The binder covered a patch of strands and adjoining loops on a gamma-glutamylcyclotransferase family protein from Henriciella sp. This surface mixed exposed aromatic rings and prolines with charged side chains and accessible backbone groups. All structures and binding effects described here were predicted by computation, and none was measured in a laboratory.

Target sequence: MSTKTVKQDVPAARLYFAYGSNLKTEQLEKRVGPVEPVALARLDDYKLVFNRRGSYRPGGVASIKPYKASTVYGVVFKLGEEAFSKLDEIEDPAAYERVPLTVTTEDGKPLRCQTYVAFPQGYFPPSPAYLDIIREGAREHGLPPDYVRALGRRQVLQEAA

Starting binder, a minibinder of 63 residues: MTKAEQIKELFGEFLRAFREAYFATDSPGADDGKEGEAENALVDRLYREERRKFMAKVREVLA

Here is the predicted structure of the unmutated complex.
């Protein structure tokens, strides 16, 4: 009896690298429906930046910029059908562009996926609440403790008196 | 392709060229307010340079 061994690998088109507030699984699932974290990953020679004003929240929102000797950590999620269409609407195509990306998994293997990268406007410190969501997501998935601590040291938006 | 569609495509090209110009810089990005002022000036300069090119192309489409 011949066993059919062909399995559908998760296509790169269904893999999403999250590095911002969508690290928090609860938030991501509220936005796009059920997701599955499939790998912890890093993006070498990139820096996490807050380079665009949020459309619907105070302060800056997260993006990435090439920068030698810096690393962005995140999670690769497998998304359900139509999830990227929902993310495209949420990420506002005038603000973020969905782009292909190769990240490095914990075991050093390359993994092709997609992510969102902002069109920069300058420097806008994140609100404390927004940064807390990123830190909560980073802790939820067990991203490196030194990385999570460094997030806590980022300048945040000062509240008006 | 209509003129409106051509201009929309040029605008997308402008935004991507602007971001690529920013990504090509050695700027570390900003982590605080002092770095933020320099970052804002850099981003503004690159935006204006690419906007100038975009507007020239729009004028050619409309000519």
């Amino acid at each position: 009896m011949s066993t059919k061994t062909v399995k559908q690998d998760v296509p790169a088109a269904r893999l999403y690298f999250a590095y911002g507030s969508n690290l928090k699984t609860e938030q991501l699932e509220k936005r796009v429906g059920p997701v599955e974290p499939v790998a912890l990953a890093r993006l070498d020679d990139y820096k996490l930046v807050f380079n665009r004003r949020g459309s619907y929240r105070p302060g800056g929102v997260a993006s990435i910029k090439p920068y030698k000797a810096s690393t962005v950590y995140g999670v690769v999620f497998k998304l359900g059908e139509e999830a990227f269409s929902k993310l495209d609407e949420i990420e506002d195509p005038a603000a973020y562009e969905r782009v292909p990306l190769t990240v490095t998994t914990e075991d050093g293997k390359p993994l092709r996926c997609q992510t969102y990268v902002a069109f920069p406007q300058g420097y806008f410190p994140p609100s404390p609440a927004y940064l807390d969501i990123i830190r909560e997501g980073a802790r939820e998935h067990g991203l490196p403790p030194d990385y999570v601590r460094a997030l806590g040291r980022r300048q945040v938006l000062q509240e008006a008196a | 392709m209509t003129k409106a569609e051509q201009i929309k495509e040029l605008f997308g090209e402008f935004l991507r060229a602007f971001r690529e110009a920013y990504f090509a810089t050695d700027s570390p990005g900003a982590d605080d307010g002092k770095e933020g002022e320099a970052e804002n000036a850099l981003v503004d300069r690159l935006y204006r340079e690419e906007r100038r090119k975009f507007m020239a192309k729009v004028r050619e489409v409309l000519a």

The binder's first helix lay across target E97, V117, F119 and P120 and reached K65 and P66. The loop that followed ran past target K65, K47, Y67, Y123 and R154, and the second helix met target Q121 to Y123 and Q155. Each step mutated the running best, initially the starting binder, and was compared with it.

## Step 1: Loop position 30

With A30->L, the design ranked lower than the starting binder, which remained the running best. The alanine had rested against target Y123, whereas the leucine found no stable partner. Binder D31 also lost its backbone hydrogen bond to Y123, although binder E39 gained contact with target G122. A small side chain probably let the loop lie close to the tyrosine in a way that leucine did not.

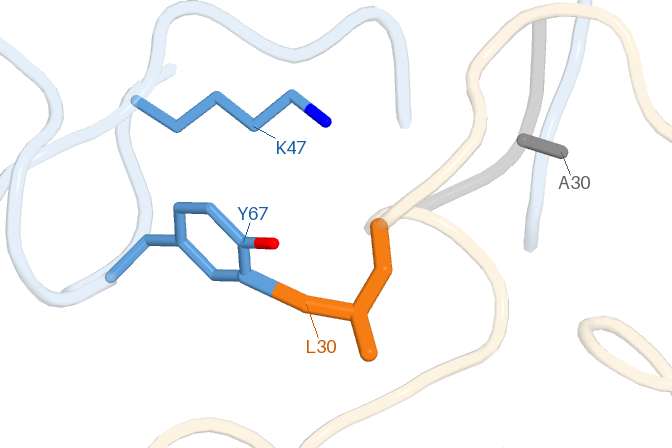
A30->L is shown near target K47 and Y67, with the old binder laid onto the new pose, the old side chain in gray, the new one in orange and target residues in blue. Throughout, dashed lines are the polar contacts of just the one model drawn; the text counts only contacts that most of the models share.

## Step 2: Position 12 in the first helix

G12->F increased predicted affinity and was carried forward. The glycine had made no lasting contact, but the phenylalanine ring lay against target P93 and A94, while binder E39 slipped away from target Y123. Proline and alanine offer a small nonpolar surface, and covering it plausibly accounted for the gain. Replacing a flexible glycine may also have steadied the helix.

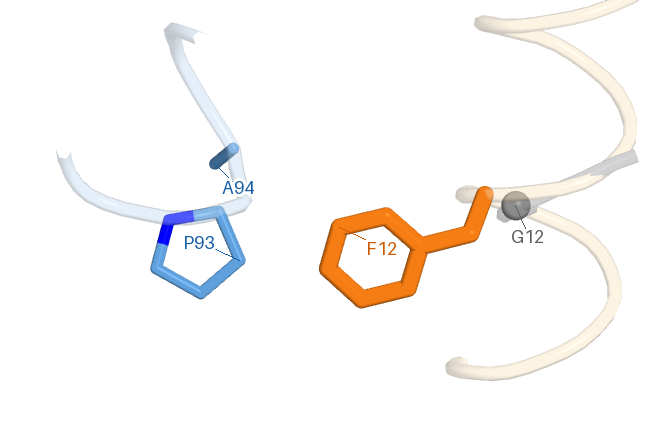
G12->F is shown beside target P93 and A94.

## Step 3: Position 19 in the first helix

R19->Y made the design far less likely to bind, by the model, and was discarded. The arginine had formed a salt bridge with target E97, donated a hydrogen bond to the backbone of V117, and lain against both residues as well as F119 and P120. With tyrosine, the binder could not be placed reliably, so no new contacts could be described. A neutral, rigid ring presumably could not replace a flexible chain ending in a charged hydrogen-bond donor.

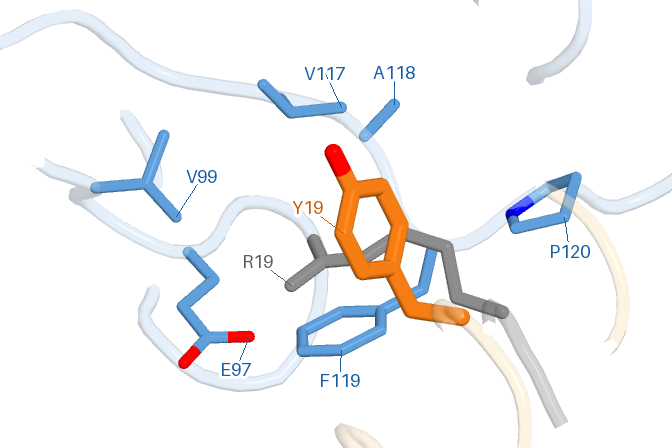
R19->Y is shown among target E97, V99, V117, A118, F119 and P120.

## Step 4: Position 39 in the second helix

The charge reversal E39->K was computed to be strongly unfavorable and was not kept. The glutamate had only grazed target Y123, and the lysine made no consistent contact, so local interactions did not explain the size of the effect.

Farther away, binder R16 and R19 both lost their packing against target E97, and R19 lost its hydrogen bond to the V117 backbone. New contacts, from binder F11, D26 and D32 to target A94, K65 and Y123 respectively, evidently did not compensate. The pattern suggested that the binder as a whole had shifted.

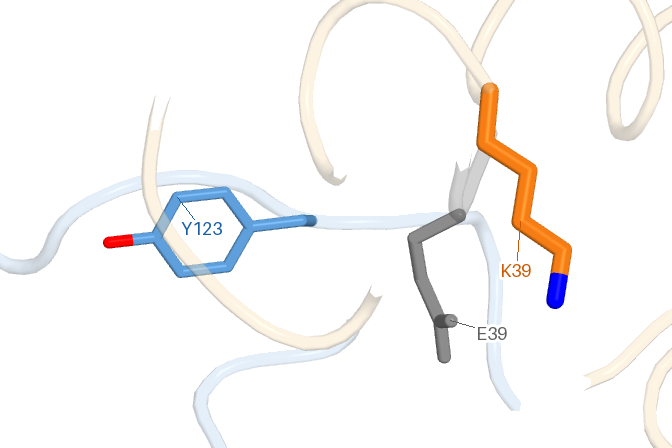
E39->K is shown near target Y123.

## Step 5: Loop position 27

S27->G left the ranking essentially unchanged, and the running best kept its serine. The backbone hydrogen bond from this position to target K65 gave way to glancing contact with K65 and Y67. Binder P28 left target Y67, while binder E39 returned to target Y123. Either these changes offset one another, or the serine's hydrogen bond had contributed little.

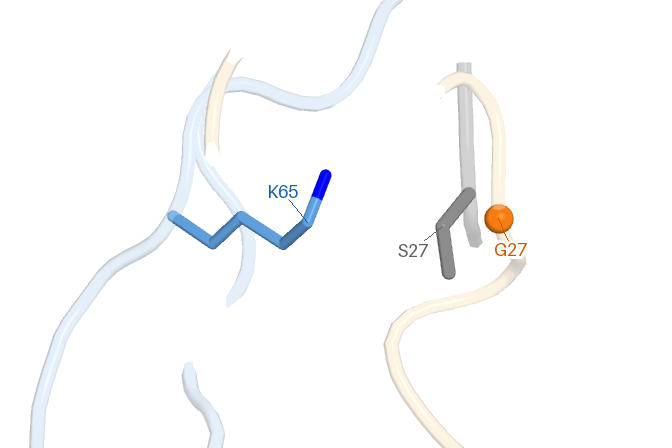
S27->G is shown next to target K65.

## Step 6: Position 16 in the first helix

After R16->E, predicted affinity decreased, and the arginine was retained. It had touched target F119 and formed a salt bridge with E97. The glutamate still lay against E97, but now brought two negative charges together. One helical turn away, binder R19 lost its packing on target E97 and P120 and its hydrogen bond to V117, although binder V43 gained contact with P120. Repulsion from E97 probably unsettled this stretch of the helix.

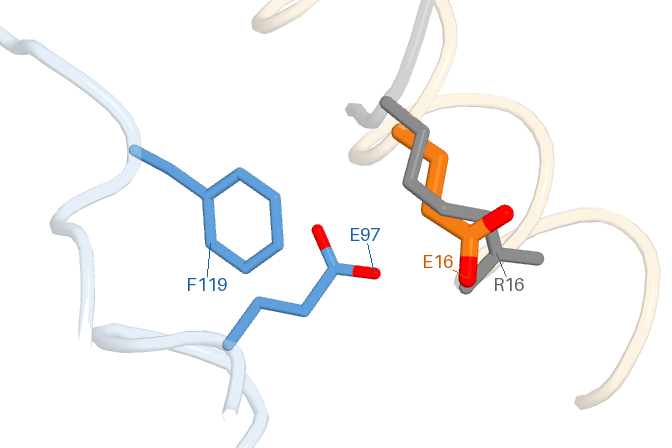
R16->E is shown with target E97 and F119.

## Step 7: Position 12 revisited

The F12->I variant ranked lower, so phenylalanine stayed. Isoleucine did not maintain the contacts that the ring had made with target P93 and A94. Hydrophobicity alone therefore seemed insufficient here. Neither glycine nor the shorter, beta-branched isoleucine engaged this patch, suggesting that the reach and flat face of the ring mattered.

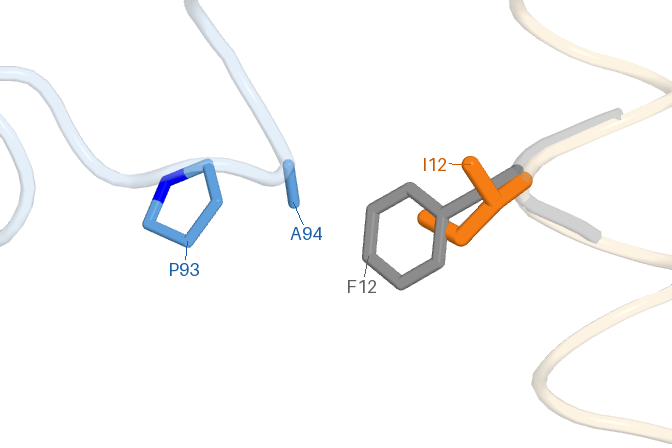
F12->I is shown beside target P93 and A94.

## Step 8: Loop position 31

D31->L produced no appreciable change in predicted affinity and was not adopted. The aspartate had formed salt bridges with target K47 and R154 and a backbone hydrogen bond to Y123. Leucine gave these up and instead leaned on K47, while binder E39 regained contact with Y123. Exposed salt bridges often yield little net energy because water competes for the charges, and nonpolar contact with the lysine's carbon chain may have served about as well.

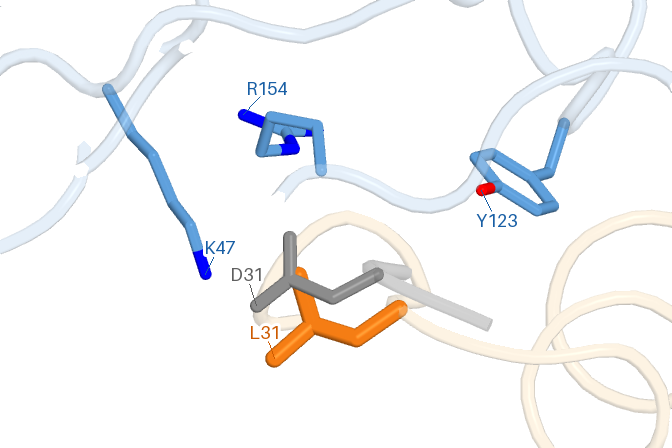
D31->L is shown with target K47, Y123 and R154.

## Step 9: Positions 20 and 32

Together, E20->K + D32->N ranked higher, and both entered the running best. Position 20, in the first helix, had no persistent target contact before or after, and loop position 32 only brushed target Y123 and Q155 in either form. The one added contact was between binder E39 and Y123, which explained little, since it had also appeared in steps without a gain. The pair made the binder less negative, which may have helped near target E97, but neither mutation could be credited separately.

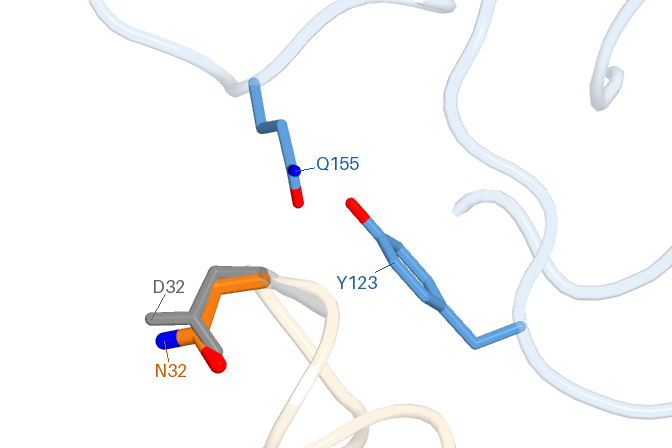
D32->N is shown near target Y123 and Q155.

## Step 10: Loop position 28

By the model, P28->S made the design more likely to bind, and it became the new running best. Serine kept both of the proline's interactions, a backbone hydrogen bond to target K47 and packing against Y67. The contacts thus offered no explanation. Removing the proline ring, which restricts the backbone, may have allowed the loop to make the same interactions with less strain.

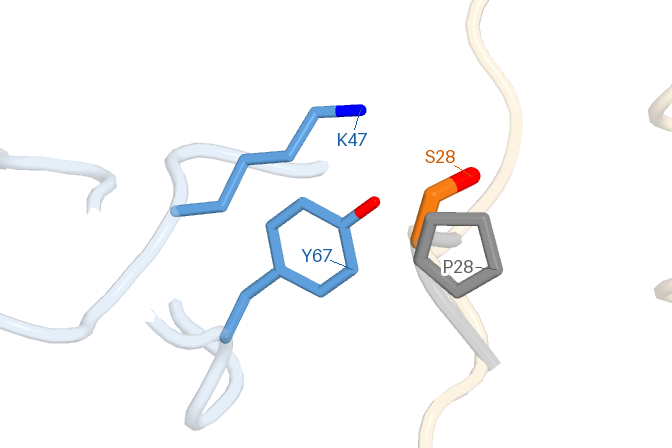
P28->S is shown with target K47 and Y67.

## Step 11: Positions 23 and 29

F23->K + G29->V ranked far lower, and both mutations were dropped. At the end of the first helix, F23 had rested on target K65, P66 and V117, while G29 in the loop had skimmed target V49, K65 and Y123. The mutant had no dependable binding pose. Lysine would have brought positive charge toward K65 and onto a largely nonpolar patch, and valine might have crowded or stiffened the loop. Either or both could have been responsible.

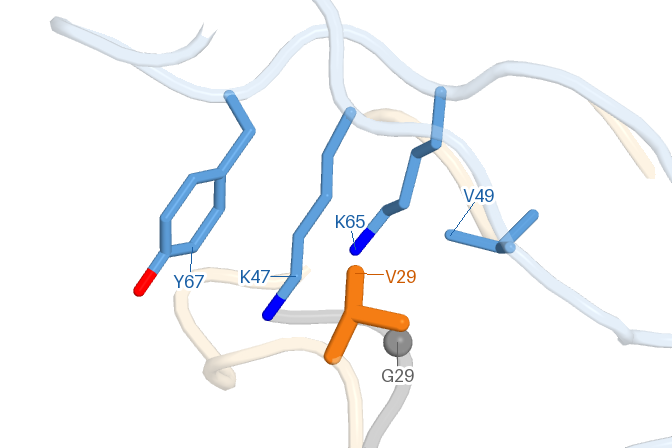
G29->V is shown among target K47, V49, K65 and Y67.

## Step 12: Positions 23 and 31

The combination F23->L + D31->E was computed to be roughly neutral, leaving the running best as it was. Leucine still covered target K65 and P66 but no longer reached V117. Glutamate kept the salt bridge to target K47 and the backbone hydrogen bond to Y123, and it lay against K47 and R154, though without a salt bridge to the latter. Binder T25 gained a hydrogen bond to K65, and binder G33 lost its backbone bond to target Q155. These conservative mutations appeared to be tolerated, although opposing effects could have cancelled.

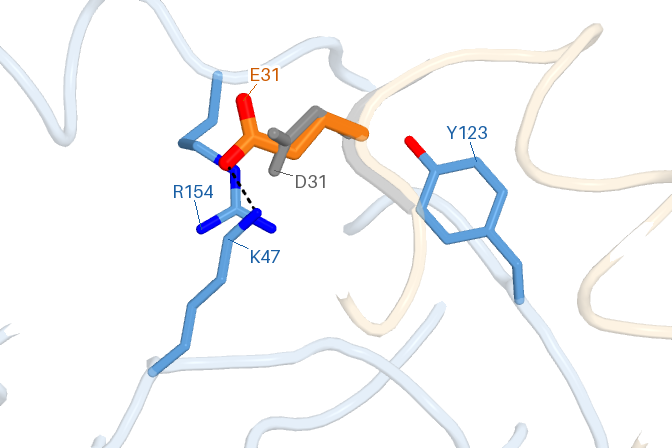
D31->E is shown with target K47, Y123 and R154.

## Step 13: Position 31 revisited

Predicted affinity decreased with D31->T, and aspartate remained. Threonine preserved the backbone hydrogen bond to target Y123 but lost the salt bridges to K47 and R154. Loss of charge alone could not explain the result, because leucine had been tolerated. Aspartate, glutamate and leucine had all engaged K47, by charge or by packing, and the short, branched threonine probably fared worse because it did neither.

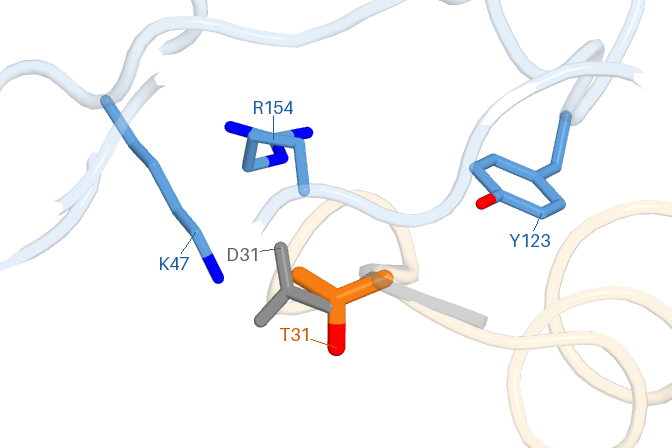
D31->T is shown with target K47, Y123 and R154.

## Step 14: Positions 16 and 18

R16->D + F18->L, both in the first helix, was computed to be unfavorable and was set aside. Aspartate lost the arginine's salt bridge and packing and placed a negative charge near target E97, while leucine kept the phenylalanine's contact with P120. Binder R19 again lost its hydrogen bond to the V117 backbone. Added contacts from binder F23, T25 and V43 to target I64, K65 and P120, respectively, did not make up the deficit. The resemblance to R16->E pointed to charge repulsion, but a contribution from F18->L could not be excluded.

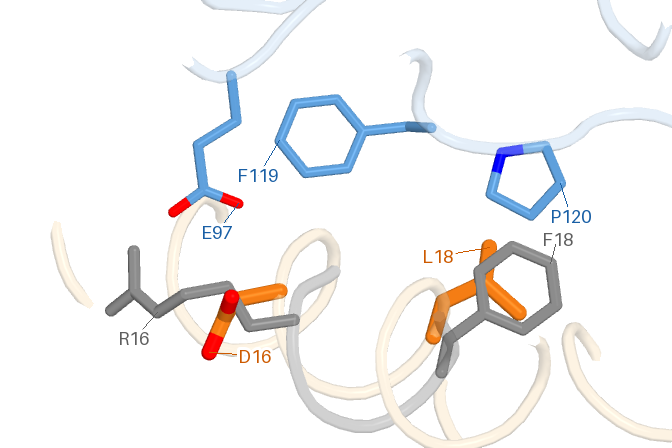
R16->D + F18->L is shown with target E97, F119 and P120.

## Step 15: Positions 23 and 30

With F23->Y + A30->V, predicted affinity decreased sharply, and neither mutation was kept. Tyrosine retained the packing on target K65, P66 and V117 and added a hydrogen bond to the backbone of I64. Valine still touched target Y123, although binder E39 no longer did. These modest changes did not account for so large a decline. Bulk at position 30 may have hurt, as it seemed to with leucine, or burying the tyrosine hydroxyl may have cost more than its bond returned.

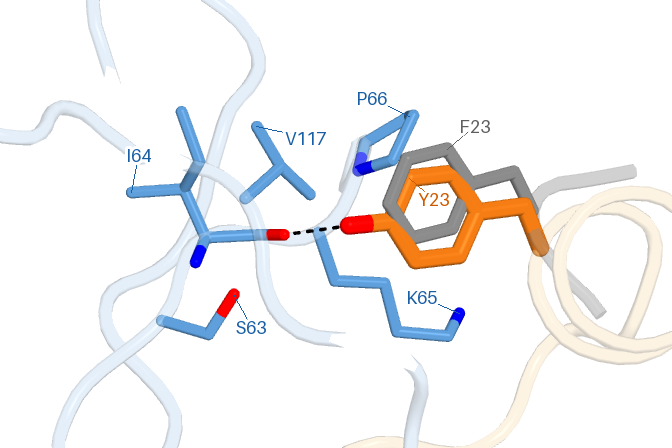
F23->Y is shown among target S63, I64, K65, P66 and V117.

## Step 16: Position 27 revisited

The design carrying S27->D ranked lower, and serine was retained. Aspartate exchanged the backbone hydrogen bond to target K65 for salt bridges with K47 and K65, and binder Y22 gained a hydrogen bond to target N51. However, the neighboring binder S28 lost both its backbone bond to K47 and its contact with target Y67. Since glycine had been tolerated here despite also losing the K65 bond and the neighbor's Y67 contact, the likelier cost was that aspartate drew K47 away from the loop backbone.

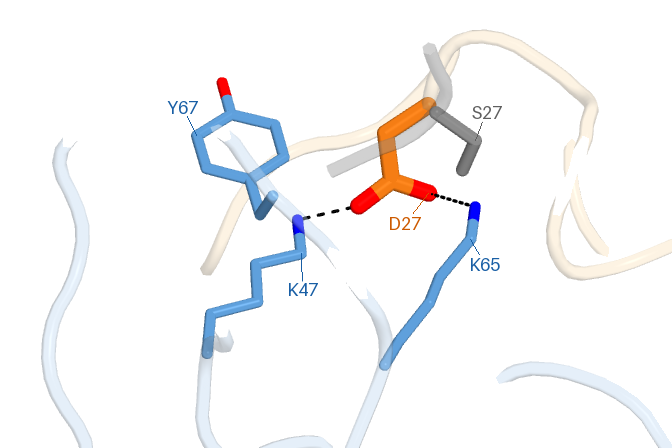
S27->D is shown with target K47, K65 and Y67.

## The resulting design and the target's preferences

The best design overall carried G12->F + E20->K + P28->S + D32->N. It ranked far higher than the starting binder, and its interface was predicted with confidence. In that structure, binder N32 made a backbone hydrogen bond to target Y123, whereas the earlier packing of F12 on target P93 and A94 was not among the steady contacts.

Final binder: MTKAEQIKELFFEFLRAFRKAYFATDSSGADNGKEGEAENALVDRLYREERRKFMAKVREVLA

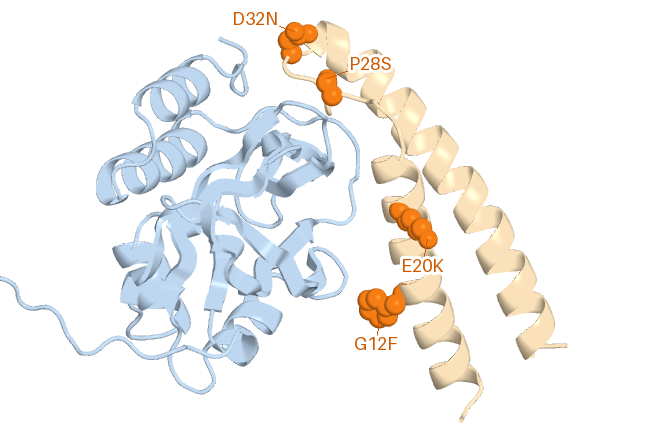
The whole final complex is shown with the target in pale blue, the binder in pale orange and the side chains that differ from the start as orange spheres.

In the first helix, the predictions favored arginine at binder positions 16 and 19, both paired with target E97, with R19 also bonding to the V117 backbone. Around them, binder L15, F18 and Y22 covered target F119 and P120. Phenylalanine was preferred at position 12, and a nonpolar side chain, phenylalanine or possibly leucine, suited position 23 against target K65 and P66.

In the loop, which bound largely through backbone hydrogen bonds, the predictions favored small, neutral residues: serine or glycine at 27, serine over proline at 28 and alanine at 30. Position 31 appeared to need a side chain able to engage target K47, whether acidic or nonpolar. K20 and N32 were favored as a pair. In the second helix, binder E39, N40 and V43 held target Q121 to Y123, and glutamate was much preferred to lysine at 39.

The predictions argued against acidic residues at 16 or 27, tyrosine at 19, isoleucine at 12, larger side chains at 30 and threonine at 31, as well as the pairs F23->K + G29->V and F23->Y + A30->V. Extra salt bridges or hydrogen bonds did not ensure higher predicted affinity, particularly when existing bonds were displaced.